Designing a minibinder against an Acinetobacter methyltransferase domain-containing protein

The surface that the binder covered on this Acinetobacter methyltransferase domain-containing protein had three parts: a helix near the amino terminus with an adjoining polar loop, a cluster of aromatic side chains, and a short loop between two strands. The binder was a three-helix protein of 63 residues. All structures and binding outcomes were computed, and none was tested by experiment.

Target sequence: MSQIFAELTQDQPHRPILEFALQYVDSSLPRVVIDCGCGAGNEAAFLLKHDYLVYAFDPSEAAQLACQHRFKNHPKFFFSNHIFEDYSYPSASIIVALFSLFFCAPSQIDHVFAKMKHALPQGGILLIQLLGQDDPWLSKQSQTMKGFNRQQIEQLFIEDYEILLNQETRTEHPNAYGKMKFWNFHTLILKKI

Starting binder sequence: GRYYTMMEEFQLGRIAQRIKNNNKLSEENKEKFYKIFKKLVDKGASVETVKEALKKAVEELLK

Predicted complex (target, then binder):
Amino acid sequence: MSQIFAELTQDQPHRPILEFALQYVDSSLPRVVIDCGCGAGNEAAFLLKHDYLVYAFDPSEAAQLACQHRFKNHPKFFFSNHIFEDYSYPSASIIVALFSLFFCAPSQIDHVFAKMKHALPQGGILLIQLLGQDDPWLSKQSQTMKGFNRQQIEQLFIEDYEILLNQETRTEHPNAYGKMKFWNFHTLILKKI
Amino acid sequence: GRYYTMMEEFQLGRIAQRIKNNNKLSEENKEKFYKIFKKLVDKGASVETVKEALKKAVEELLK
Repeated sequence: MSQIFAELTQDQPHRPILEFALQYVDSSLPRVVIDCGCGAGNEAAFLLKHDYLVYAFDPSEAAQLACQHRFKNHPKFFFSNHIFEDYSYPSASIIVALFSLFFCAPSQIDHVFAKMKHALPQGGILLIQLLGQDDPWLSKQSQTMKGFNRQQIEQLFIEDYEILLNQETRTEHPNAYGKMKFWNFHTLILKKI
Repeated sequence: GRYYTMMEEFQLGRIAQRIKNNNKLSEENKEKFYKIFKKLVDKGASVETVKEALKKAVEELLK
């Protein structure tokens, strides 16, 4: 790999927050994870390396092709070409939705939360990210995205979950064209009581 | 239509900035690489497709 190409395209293999969240999983629970909006499978690859059975879904054809190529016929990897709203959530010890849940329809997101909650046993983990109320995407996509503040997040989960992490990120970062954009999102690690 | 996740936005945004700021590319090659990049992003190409096109552009440069 040329040095120029590496400099242009180098990325982390998986999100570090995943390793942190796995510390909270009860060892008595089955090693089963759902990777929601899995993309090219960076999180899935890490989870498979650590002997998890991975149920992954993503609506994009590009993700499907990338995962098929990357994992081929791996016996512990199962891909579904679905959106959050249509997926049938199997029982799992961990559900991961990193940078993907933002695109769930606002009218359906409470139903999706209910499905995810039902799929987890006591002691199961949700690792999810939700769009913040100050992200500019809300003004551009006012009918198709829902933003959350800290109080709304706590209200959603406080009755049935221990909130292990509720971290708000507020940062400037380039968008897909390299133009600086303000980003606001929450990262949550939640343990089912 | 073209619709990127936030993770794809971040990955593509970093690539775009790195093209603009690379110290081994001439200004002419930065412009050439960014045109290739932007054409694919306008079409909603996957991050992997964008990376493959940039790989080919680097290979042509180094011939």

Each round applied one or more substitutions to the running best, initially the starting design.

1. Should I15K be made, the prediction ran, recognition of the target would deteriorate sharply. Binder I15, in the first helix, had grazed target L8 and T9, whereas lysine hydrogen-bonded to the backbone of target Q10. Binder R18 lost its own bond to that backbone and its contact with target L8, suggesting that the new positive charge displaced a useful neighbour. The substitution was dropped.

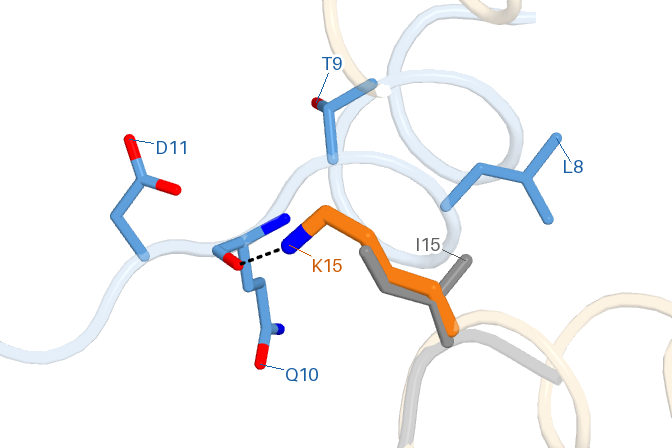
I15K beside target L8, T9, Q10 and D11, with the old side chain gray, the new one orange and target residues blue. Each close-up shows one of several predicted models, with close polar atoms joined by dashes; the text goes by what most predictions agree on, which may be fewer bonds.

2. Introduced together, A16R, N22H and K55E gave a predicted affinity that was severely compromised. Binder A16 had lain close to target A176, Y177 and G178, binder N22 had met target E7 and L8, and binder K55 had rested on target F5. The variant could not be placed reliably. Arginine may have been too large for the alanine's space, but the substitutions were not separated, and the starting design stood.

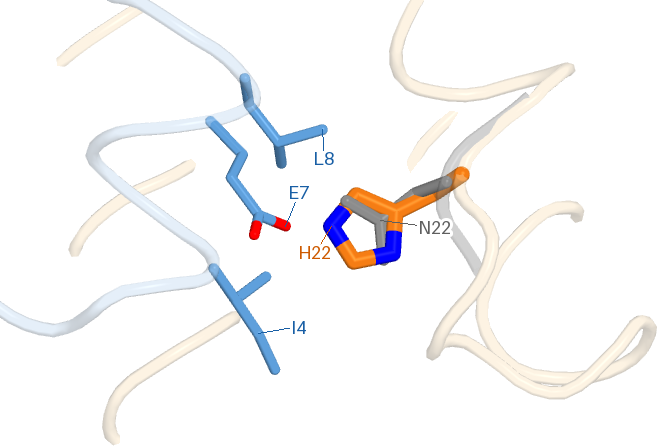
N22H near target I4, E7 and L8, with the variant laid onto the earlier design's pose.

3. Per the model, I15V, K51M and K55L probably impaired recognition greatly. In the third helix, binder K51 had touched target T9 and formed a salt bridge with target D11, while binder K55 lay against target F5. No dependable complex emerged, so the loss of that charge pair was only one possible cause. The set was discarded.

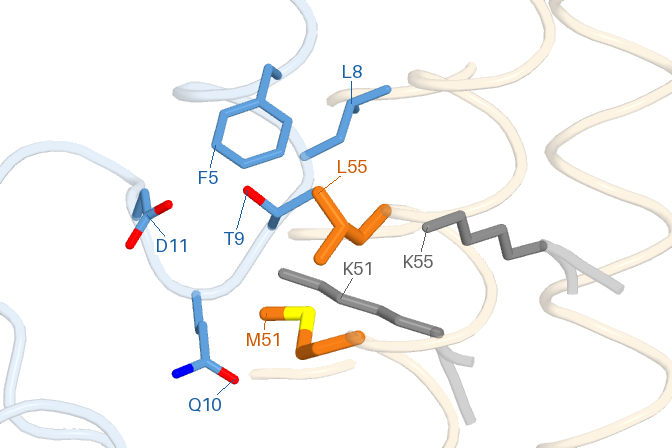
K51M and K55L with target F5, T9 and D11.

4. Carrying F10M, the binder was predicted to bind about as before. Binder F10 had reached from the first helix to target F99, H173 and W183, and methionine retained H173 and W183. A flexible hydrophobic chain apparently could stand in for the ring, but with no clear advantage, phenylalanine stayed.

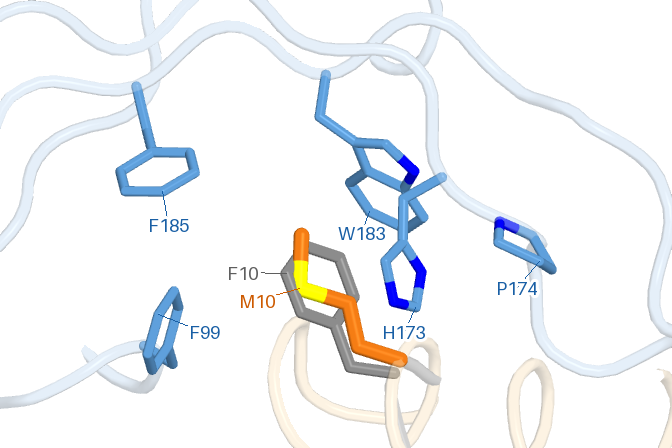
F10M among target F99, H173, W183 and F185.

5. In silico, the R14K variant's affinity declined steeply relative to the running best. Binder R14, in the first helix, had formed a salt bridge with target D11, and the lysine variant had no trustworthy bound arrangement. Because the charge was conserved, arginine's longer reach or its broad hydrogen-bonding group probably mattered. R14 was retained.

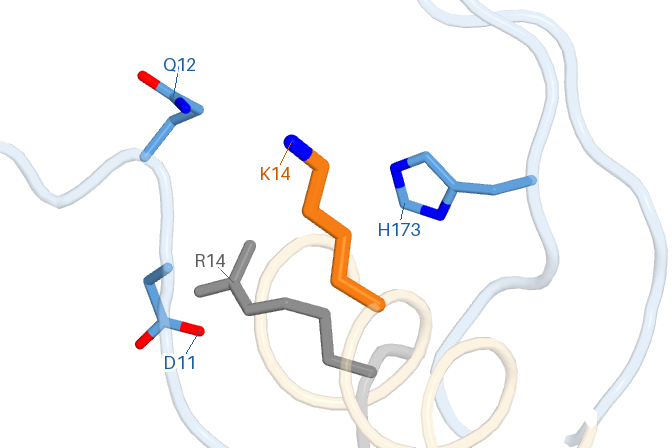
R14K near target D11, Q12 and H173.

6. Were V58A made, predicted recognition would fall greatly. Binder V58, in the third helix, had covered I4 and F5 on the target's amino-terminal helix, while alanine kept only F5. The smaller side chain presumably left this hydrophobic patch poorly filled, and valine remained.

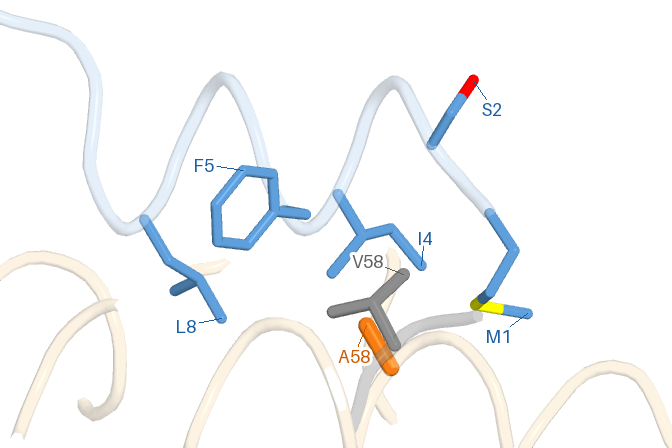
V58A facing target I4, F5 and L8.

7. Introduced into the binder, R18L gave a much lower computed affinity. Binder R18, in the first helix, had lain along target L8 and hydrogen-bonded to the backbone of target Q10. Leucine instead met target Q3 and E7, and the binder shifted, separating its I19 from target L8. Arginine's combination of a nonpolar stem and a polar tip may have held the helix in register, so the change was a costly one in the model and was not kept.

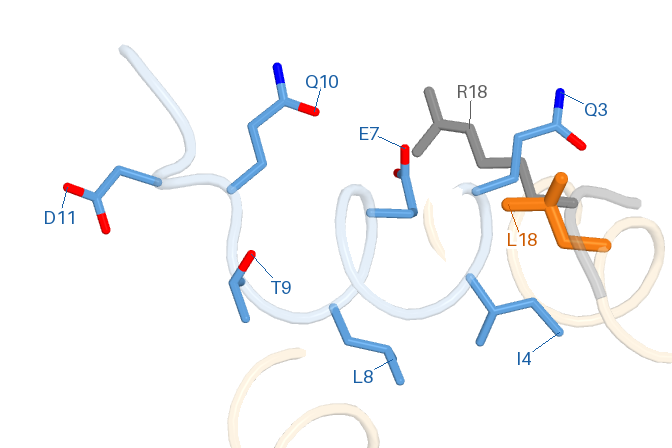
R18L alongside target Q3, E7, L8 and Q10.

8. Per the model, M7D, N22H and K55E probably enhanced recognition. Binder M7, in the first helix, had touched target R15 and F99; aspartate kept F99 and formed a salt bridge with R15. In the following loop, binder H22 preserved the hydrogen bond to target E7 and the contact with L8 while also reaching target I4. Binder E55 still rested on target F5. The new charge pair was a plausible contributor, although no substitution was isolated, and the tolerance of N22H and K55E here cast suspicion on A16R in round 2. This variant became the running best.

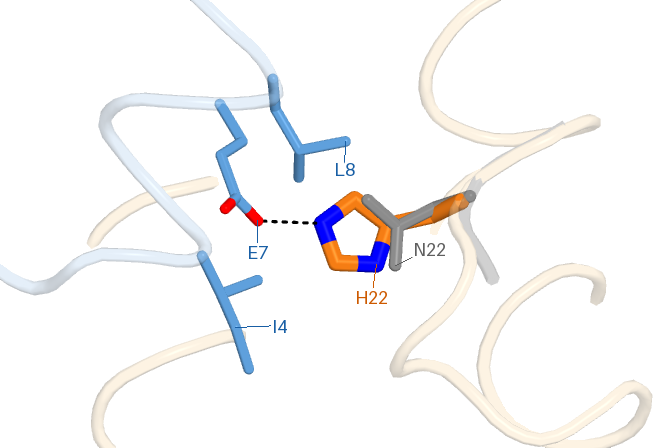
N22H with target I4, E7 and L8.

9. With Q11R, I19M and V58W, the binder was expected to bind far less readily. Binder R11 gained a salt bridge with target D11, which glutamine had only brushed. However, binder M19 drew away from target L8, and binder W58 kept target I4 but lost F5. Poorer fit along the target helix may have outweighed the added charge pair, and the round 8 design stood.

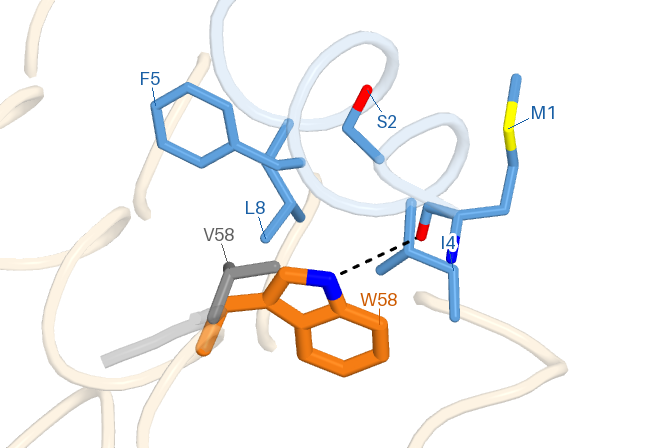
V58W beside target I4, F5 and L8.

10. In silico, the Y3M variant's affinity improved over the running best. In the loop before the first helix, binder Y3 had been contacting only target Q141. Methionine kept Q141 and added target F103, W137 and M145, probably because its flexible chain could settle into a hydrophobic recess that the rigid ring could not. Y3M was carried forward with the round 8 substitutions.

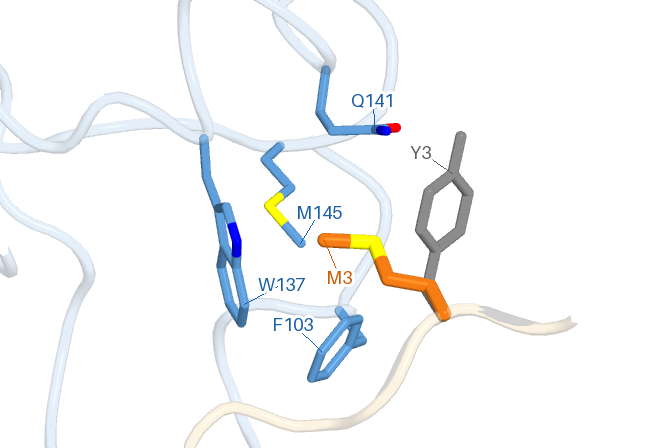
Y3M among target F103, W137, Q141 and M145.

11. Should F10M, F37I and D42E be combined, modelled recognition would worsen greatly. Binder M10 lacked the phenylalanine's contacts with target F99 and F185. In the second helix, binder I37 lost target A176, and binder E42 touched target Y177 without the hydrogen bond that aspartate had made. Since F10M had been tolerated in the starting design, the second-helix changes seemed the likelier cause. None was adopted.

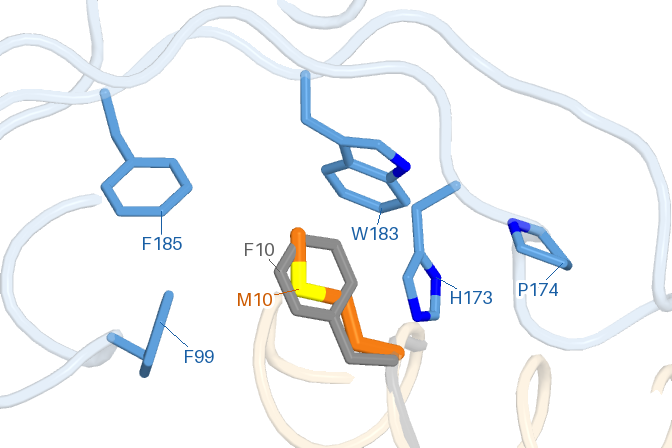
F10M with target F99, H173, W183 and F185.

12. Placed in the binder together, M6F, G13I and V41I gave a greatly reduced predicted affinity. Binder M6 had nestled among target F99, F102, W137, W183 and F185, binder G13 had shared a backbone hydrogen bond with target N175, and binder V41 had met target A176 and Y177. Each substitution added bulk, so crowding was plausible, but the complex was too uncertain to show it. The running best was unchanged.

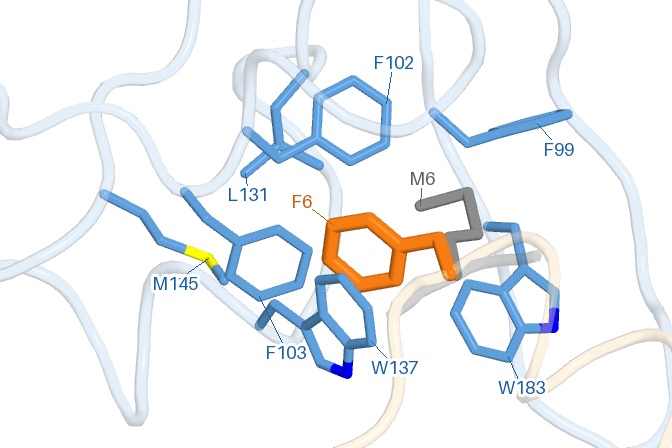
M6F near target F99, F102, W137 and W183, with the variant laid onto the earlier design's pose.

13. According to the model, I19S, Y34R and L54F probably weakened recognition by a wide margin. Binder S19 scarcely reached target L8, which isoleucine had covered, and binder R34 lost the tyrosine's hydrogen bond to the backbone of target Y177. Binder position 54 remained at the fringe of the target helix. Either loss could have contributed, and the set was rejected.

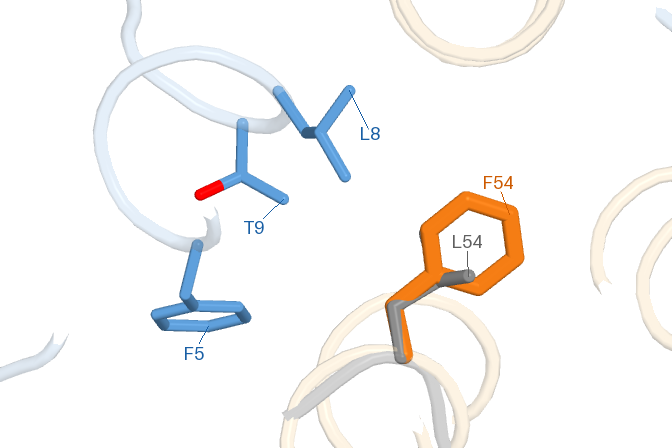
L54F near target F5, L8 and T9.

14. Bearing I15L, the binder was predicted to bind less readily. The side chain moved from target T9 to L8, while binder I19 and F33 both lost contact with that leucine. As with lysine in round 1, the replacement seemed to disturb its neighbours, though the penalty was smaller. Isoleucine stayed.

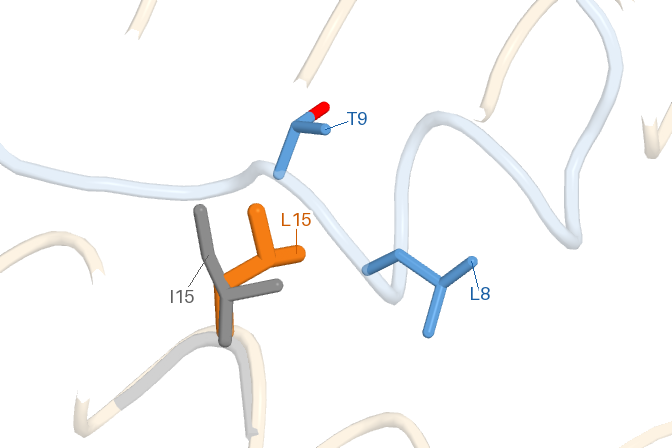
I15L beside target L8 and T9.

15. In silico, the affinity of the variant with M3Y, M6E and K20T fell far below that of the running best. M3Y undid round 10, M6E put a charge where methionine had sat in the target's aromatic cluster, and binder K20 had made no lasting contact. Burying a carboxylate would probably be costly, but without a reliable structure the blame could not be divided. The variant was set aside.

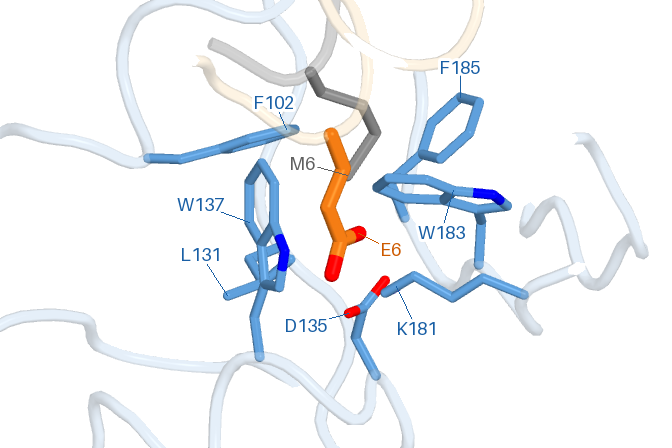
M6E near target F102, W137, W183 and F185, with the variant laid onto the earlier design's pose.

16. Were Y4H, D7Q and L54Y made, computed recognition would suffer heavily. Binder Y4 had leaned on target A176, binder D7 had paired with target R15, and binder L54 had skimmed target F5 and T9. Neutral glutamine could not have preserved the salt bridge, but the variant's placement was uncertain and the cause stayed unresolved. The running best held.

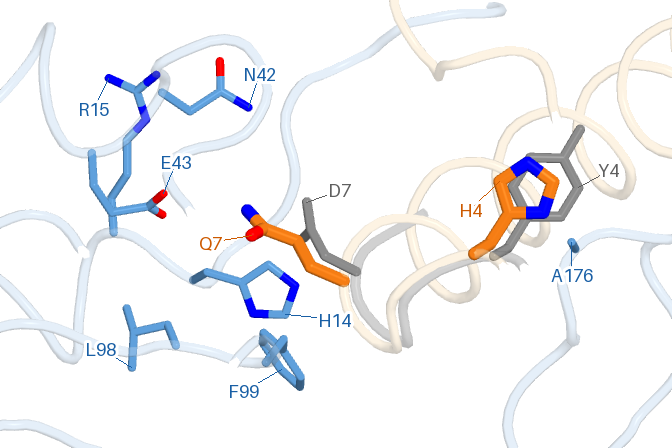
D7Q and Y4H with target R15, F99 and A176.

17. Introduced alone, E9A gave a predicted affinity that was compromised. Binder E9, in the first helix, had touched target W137, A176 and W183 and hydrogen-bonded to the A176 backbone. Alanine kept only W183, and neighbouring binder F10 lost target F99 and F185. Glutamate's length apparently helped seat the helix, and it was retained.

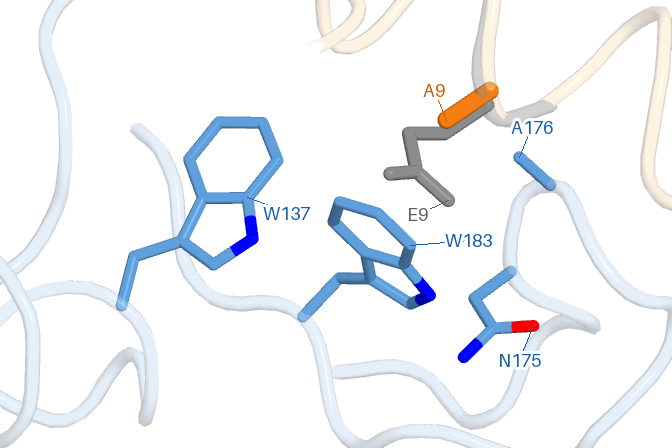
E9A among target W137, N175, A176 and W183.

The best design overall came from round 10 and carried Y3M, M7D, N22H and K55E. It ranked far above the start, with a confidently predicted interface.

Final binder sequence: GRMYTMDEEFQLGRIAQRIKNHNKLSEENKEKFYKIFKKLVDKGASVETVKEALEKAVEELLK

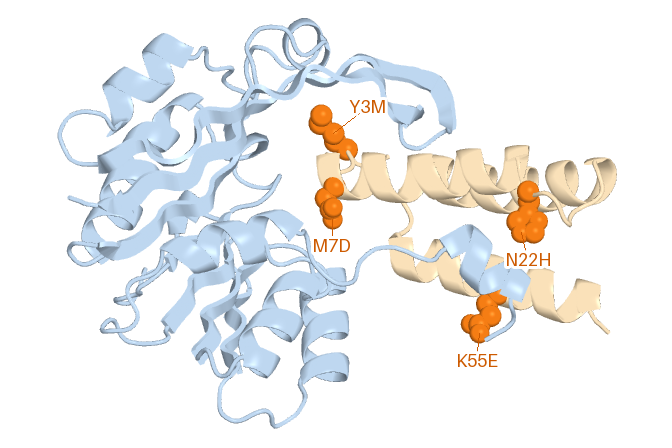
The final complex, with the target pale blue, the binder pale orange and the side chains that differ from the start as orange spheres.

At the target's aromatic cluster, the predictions favored methionine at binder positions 3 and 6, glutamate at 9, and phenylalanine or possibly methionine at 10. The favored design matched charges by setting binder D7 against target R15 and binder R14 against target D11, where lysine was no substitute. Along the target's amino-terminal helix, it used closely fitting I15, I19 and V58, with R18 and H22 supplying both packing and hydrogen bonds. Around target N175 to Y177, it kept binder G13 and A16 small and retained binder Y34, F37, V41 and D42, although these were varied only in combinations. The predictions argued against shortening binder E9 or V58, replacing R14 or R18, and reshaping or charging I15. Less certainly, they also disfavored charge or bulk at binder position 6 and larger residues facing that target loop.